User: The target is human pleckstrin homology-like domain family B member 1 (PHLDB1): SKVCRGYLVKMGGKIKSWKKRWFVFDRLKRTLSYYVDKHETKLKGVIYFQAIEEVYYDHLRSAAKKRFFRFTMVTESPNPALTFCVKTHDRLYYMVAPSAEAMRIWMDVIVTGAE

The starting nanobody, numbered sequentially, is: EVQLVESGGGLVQPGGSLRLSCAASGFTFDDYYMSWVRQAPGKGLEWIGRIYSGGSTSYNPSLKSLVTISRDNSKNTLYLQMNSLRAEDTATYYCAREVYFKRTDSSGKTTYYMDVWGQGTTVTVSS

Folding the sequences together gives this model.
Amino acid sequence: SKVCRGYLVKMGGKIKSWKKRWFVFDRLKRTLSYYVDKHETKLKGVIYFQAIEEVYYDHLRSAAKKRFFRFTMVTESPNPALTFCVKTHDRLYYMVAPSAEAMRIWMDVIVTGAE
Amino acid sequence: EVQLVESGGGLVQPGGSLRLSCAASGFTFDDYYMSWVRQAPGKGLEWIGRIYSGGSTSYNPSLKSLVTISRDNSKNTLYLQMNSLRAEDTATYYCAREVYFKRTDSSGKTTYYMDVWGQGTTVTVSS
Repeated sequence: SKVCRGYLVKMGGKIKSWKKRWFVFDRLKRTLSYYVDKHETKLKGVIYFQAIEEVYYDHLRSAAKKRFFRFTMVTESPNPALTFCVKTHDRLYYMVAPSAEAMRIWMDVIVTGAE
Repeated sequence: EVQLVESGGGLVQPGGSLRLSCAASGFTFDDYYMSWVRQAPGKGLEWIGRIYSGGSTSYNPSLKSLVTISRDNSKNTLYLQMNSLRAEDTATYYCAREVYFKRTDSSGKTTYYMDVWGQGTTVTVSS
């Protein structure tokens, strides 16, 4: 409950393609970090809890398609039903979970961490 | 159409226990946060707690020892278990659907809002 680890597929920041990253949620450090792989030797990015503005399921936001147009003109998620989003002040992260249960677990830890 | 229907209310003696149910229909229940709220006669609304889509819970600190919220996604049903009931727990109990987590940047406050409510079920705690 204090730490959650796992692979998620995310849209890249500089190169706009879907990439598999090892995510580490740490409630004590108040960070959501991601690495190249599970060995956690090459950090690719950090999302600080205090920077998180919104967390939402992609498919629930699709009825309000106006927001989708605001932030990105990227290729659609390879699996929209398993995609959740984390919005910070300067970036919208799209993450694809390996299952619906995994997606809901990640959403729970991130939402409760960012409260 | 989106509906929430509470059930399980009734008369119970002090010290007793009661489990309320909330049947949901018309939306993807699994992906929504849900709350229980109550209103005692002549009083304002009192938030009881929330269950997140992944099963985590958050409770009103004053009620935390008395209540447990759970969900059964296979049955589209939200539950409120209440124990050690007292006369002051007499109220109409509502379930409500919440929209996903949102934090307002300017104030730094976490905001949630309830967009669908049930009609309520009445619990009376009396000797």

Advisor: All structures and outcomes here are computed predictions, plausible but unverified by measurement.

User: R103M changes CDR3 of the starting binder, which has no reliable pose. True or false: this mutant is predicted to bind less tightly.

Advisor: False; predicted binding is equally poor. Met103 brings no settled pose either, so the start remains the running best.

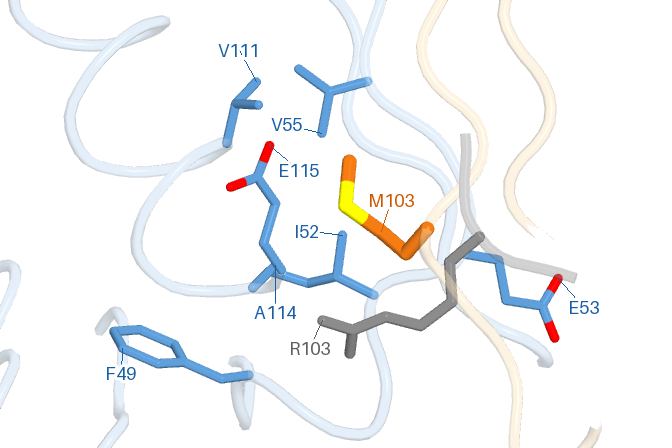
R103M near target Phe49, Ile52 and Glu53, with the old side chain gray, the new orange and target residues blue. Here and below, any dashes link polar atoms that lie close in one sampled model; a bond that most other predictions lack is treated as absent in the text.

User: Before I order V99L/F101W, enlarging two CDR3 residues without reliable contacts, does it hurt binding?

Advisor: No, it is predicted to be neutral. The pose stays uncertain, and neither replacement is kept.

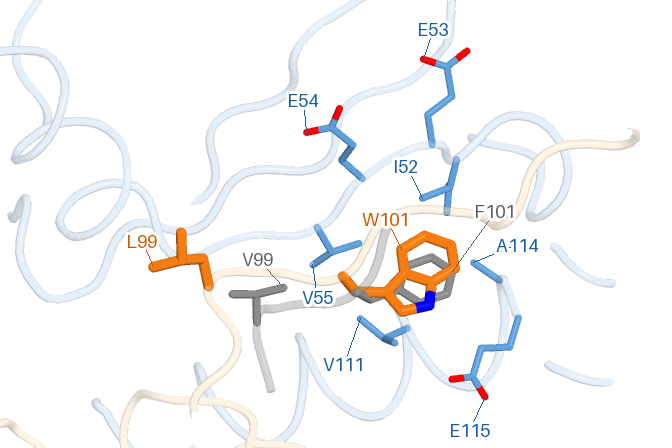
V99L/F101W with target Glu54, Val55 and Val111.

User: True or false: V99L/Y100T, which removes a CDR3 ring with no established partner, would outperform the running best.

Advisor: False, the two are predicted to tie. There is still no trustworthy interface, and the start stays.

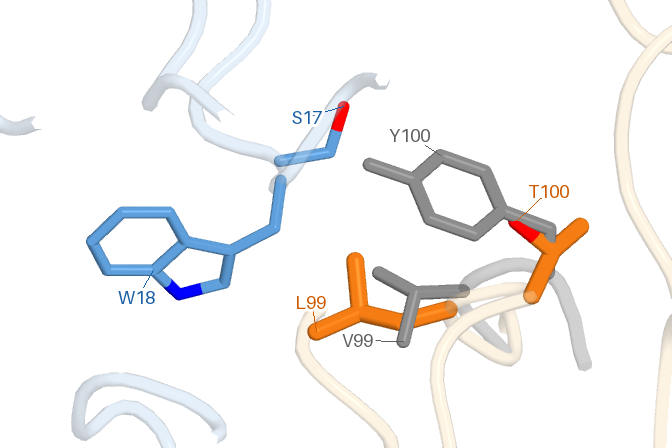
V99L/Y100T with target Ser17 and Trp18, the old binder overlaid on the new pose.

User: Binder Val99 has no defined contacts. Does V99W strengthen or weaken the complex?

Advisor: It strengthens the modelled complex and becomes the running best. Trp99 rests against target Tyr56, Leu60, Arg61 and Ala64. Its broad indole ring probably covers a largely nonpolar patch that valine cannot span.

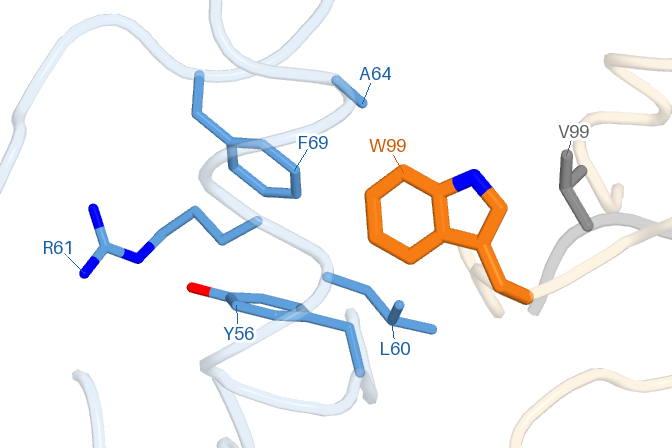
V99W with target Tyr56, Leu60, Arg61 and Ala64.

User: D30E/W99L gives up that ring and lengthens CDR1's Asp30, which grazes target Arg104. True or false: it binds less tightly than the running best.

Advisor: True, predicted binding is far weaker, with no dependable pose. Losing the indole's packing may contribute, though the replacements' effects cannot be separated.

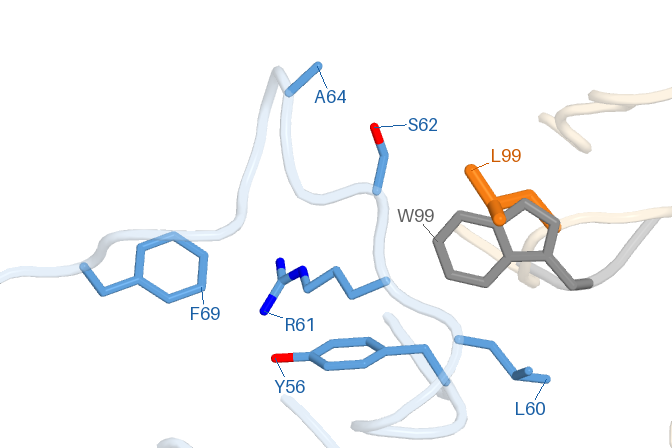
W99L with target Tyr56, Leu60 and Arg61.

User: CDR2's Ser56 hydrogen-bonds to target Asp108 through both backbone and side chain. Before I order S56R/W99L, does it hurt binding?

Advisor: Yes, predicted binding suffers and the pose becomes uncertain. Arginine could pair with aspartate, but may be too long for serine's close fit, and the binder also loses Trp99.

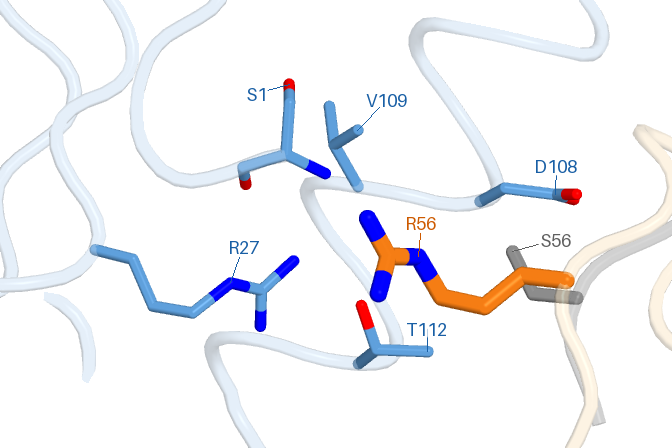
S56R with target Asp108, Val109 and Thr112.

User: Binder Tyr100 lies against target Glu54 and Tyr56. True or false: W99L/Y100V would outperform the running best.

Advisor: False, it is expected to underperform. No clear pose remains, perhaps because removing two neighboring rings costs too much packing surface.

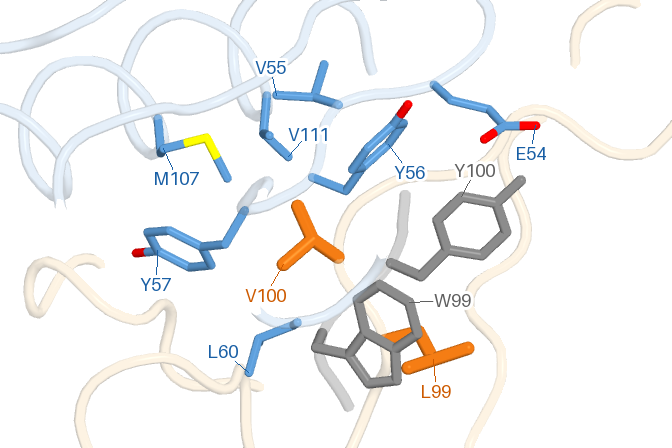
W99L/Y100V with target Glu54, Tyr56 and Leu60.

User: Binder Glu98, unlike Trp99, has no lasting target contact. Does E98G/W99L strengthen or weaken the complex?

Advisor: It weakens the predicted complex, leaving its placement unresolved. Glycine may loosen CDR3 just as the indole is lost. The V99W mutant remains the running best.

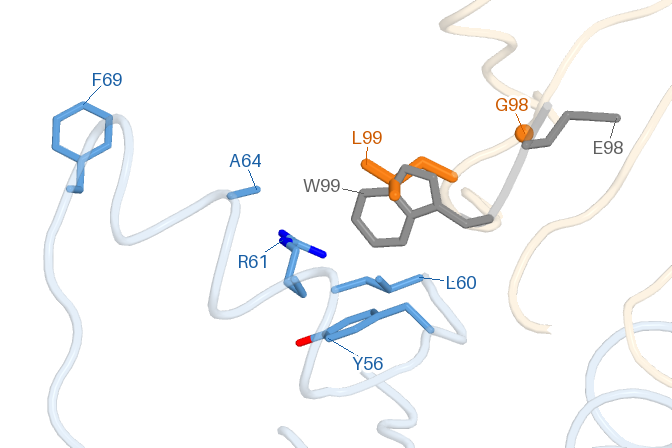
E98G/W99L with target Tyr56, Leu60 and Ala64.

User: CDR1's Tyr33 only brushes target Met107 and Val111. True or false: Y33F/W99L binds less tightly than the running best.

Advisor: False; it is predicted to bind more tightly, and both replacements carry forward. Phe33 settles against those two helix residues, while binder Leu99 makes no consistent contact. A ring without the hydroxyl plausibly suits this greasy patch and offsets losing Trp99, although Y33F is not tested alone.

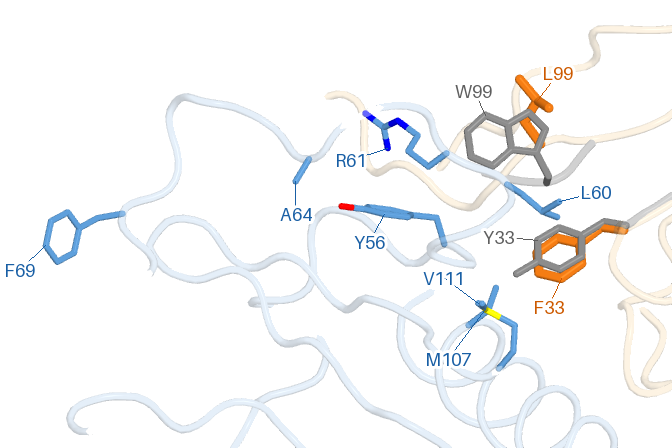
Y33F/W99L with target Tyr56, Leu60, Met107 and Val111.

User: Binder Phe101 pairs backbones with target Val55 and also contacts Glu53, Glu54, Val111, Ala114 and Glu115. Before I order F33Y/F101L, does it hurt binding?

Advisor: Yes, predicted binding suffers badly, and no convincing pose survives. Leucine may underfill the space between the target's strand and helix, and the restored hydroxyl may add to the cost.

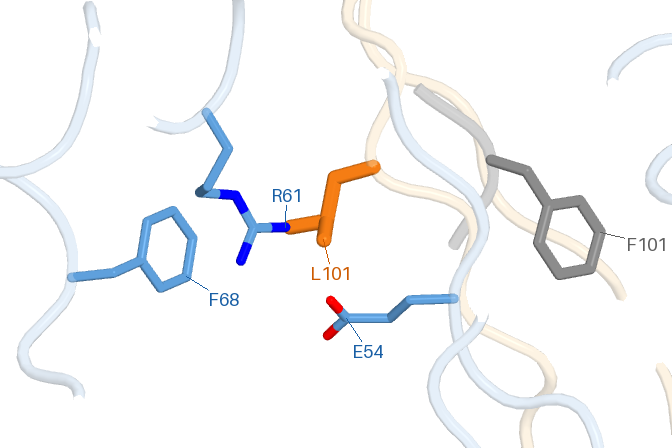
F101L with target Glu54, Arg61 and Phe68, the old binder overlaid on the new pose.

User: CDR3's Thr110 just reaches target Glu115. True or false: F33Y/T110V would outperform the running best.

Advisor: False, it is predicted to underperform. Val110 sits against target Glu115, but binder Tyr33 keeps only Val111 and loses Met107. That fits the hydroxyl being unwelcome there, without proving it.

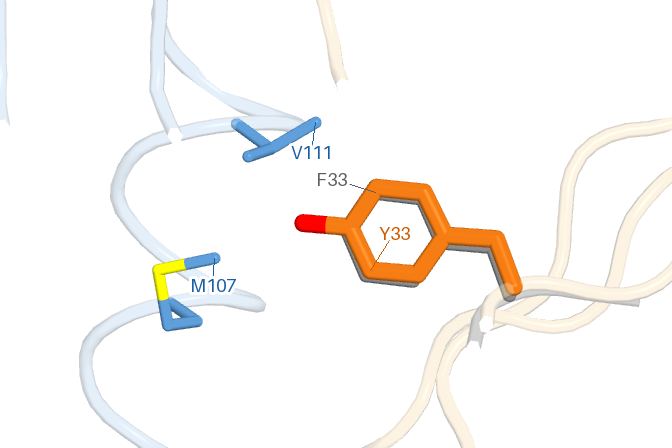
F33Y with target Met107 and Val111.

User: F33Y/L99I changes that helix-facing ring and the binder's unengaged Leu99. Does it strengthen or weaken the complex?

Advisor: It greatly weakens the modelled complex. Without a credible pose, contacts cannot show whether the hydroxyl or isoleucine's branching matters more.

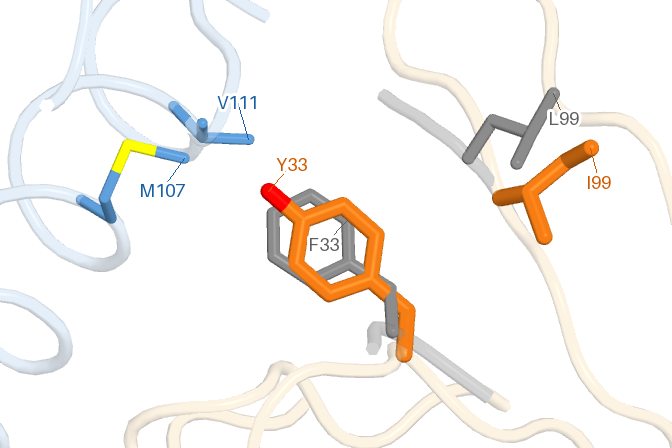
F33Y/L99I with target Met107 and Val111.

User: F33W/K102I enlarges the same ring and replaces CDR3's Lys102, which leans on target Glu54. True or false: it binds less tightly than the running best.

Advisor: True, much less tightly in the prediction, with no secure pose. Losing a positive charge beside glutamate could be responsible, as could the bulkier ring in this setting. Y33F/W99L stays.

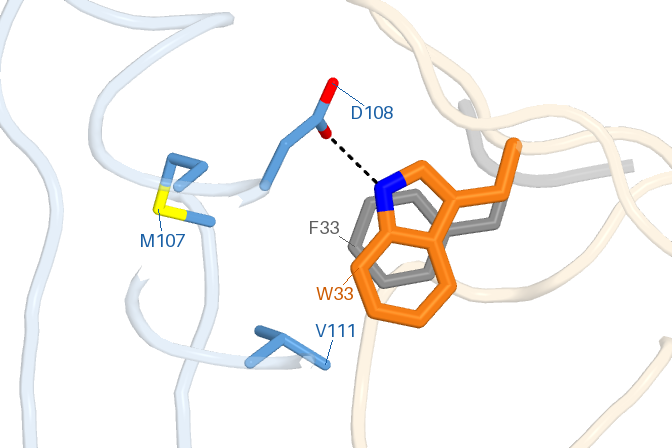
F33W with target Met107, Asp108 and Val111.

User: CDR2's Ser53 hydrogen-bonds to target Tyr57 and touches Arg104. Before I order F33W/S53T/E98D, which also changes the helix-facing ring and the noncontacting Glu98, does it hurt binding?

Advisor: No, it helps predicted binding greatly and becomes the running best. Trp33 keeps target Met107 and Val111, reaches Val55 and Tyr57, and hydrogen-bonds to Asp108, with a backbone hydrogen bond to Tyr57. Thr53 stays against target Arg104 but trades Tyr57 for hydrogen bonds to Asp108. Asp98 only skims target Tyr57.

Nearby, binder Asp31 shifts its hydrogen bonding from target His59 to Tyr57, binder Tyr32 moves from target Leu60 to Tyr57 and His59, and binder Arg50 loses its salt bridge to target Glu115.

Indole offers both nonpolar surface and a hydrogen-bond donor, which probably suits a greasy patch bordered by aspartate. Yet F33W also appears in the much poorer previous mutant, so its companions seem to matter and no single replacement earns the credit.

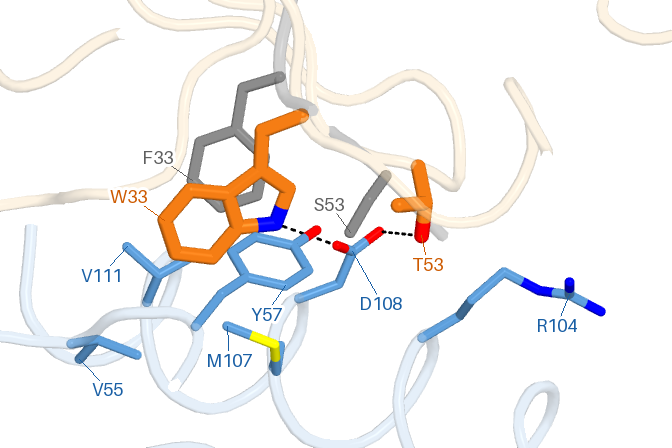
F33W/S53T with target Val55, Tyr57, Arg104, Met107 and Asp108.

User: Binder Asp31 forms a salt bridge with target Arg104, binder Tyr100 hydrogen-bonds to target Glu54 and contacts Tyr56, and CDR3's Asp105 has no steady partner. True or false: D31L/Y100K/D105P would outperform the running best.

Advisor: False, it is predicted to underperform and is not kept. Leu31 retains the backbone bond to target Tyr57 and touches Ala100, Met103 and Arg104, but loses the salt bridge. Lys100 gains one with target Glu54, and Pro105 stays unengaged. Binder Arg50 regains target Glu115, while binder Tyr32 and Phe101 lose packing against target His59 and Ala114, respectively. The gains may not repay the lost charge pair and aromatic packing, but the contacts do not settle the cause.

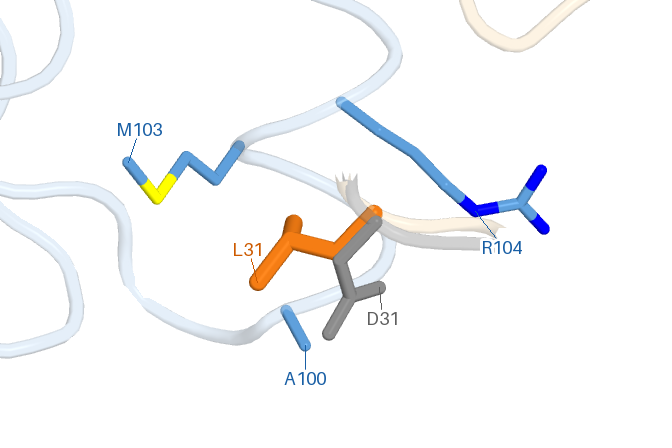
D31L with target Ala100, Met103 and Arg104.

User: Which design is best overall?

Advisor: The F33W/S53T/E98D mutant, predicted to bind far better than the start, from which it differs by Y33W/S53T/E98D/V99L: EVQLVESGGGLVQPGGSLRLSCAASGFTFDDYWMSWVRQAPGKGLEWIGRIYTGGSTSYNPSLKSLVTISRDNSKNTLYLQMNSLRAEDTATYYCARDLYFKRTDSSGKTTYYMDVWGQGTTVTVSS

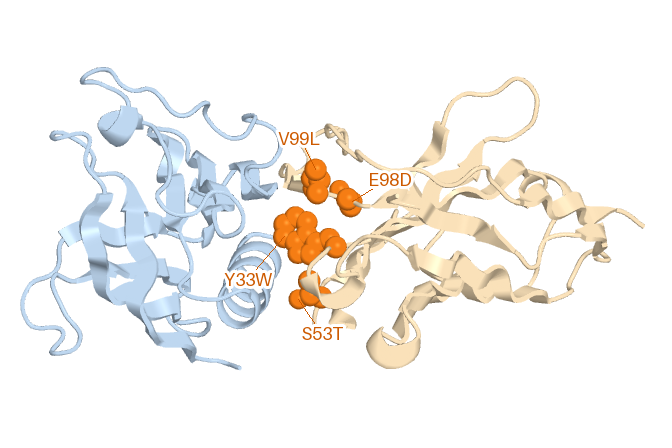
The whole final complex, with the target pale blue, the binder pale orange and side chains that differ from the start as orange spheres.

User: What does this target want from a binder?

Advisor: The predictions favor aromatic side chains at binder positions 33 and 101, together covering target Val55, Met107 and Val111. Around them, they favor matched polar partners: binder Asp31 for target Arg104, binder Trp33, Thr53 and Gly54 for target Asp108, and binder Tyr52 and Ser58 for target Glu115.

CDR3 follows the target's strand, with binder Leu99, Phe101 and Arg103 pairing backbones with target Tyr57, Val55 and Glu53, while binder Tyr100 and Lys102 meet target Glu54. Tryptophan at binder position 99 helps alongside Tyr33, but leucine serves in the final arrangement.

The predictions lean against pairing binder Tyr33 with leucine or isoleucine at 99, removing the rings at 100 or 101, and making positions 31 or 102 hydrophobic. Those cautions come from combined replacements, so each remains an inference.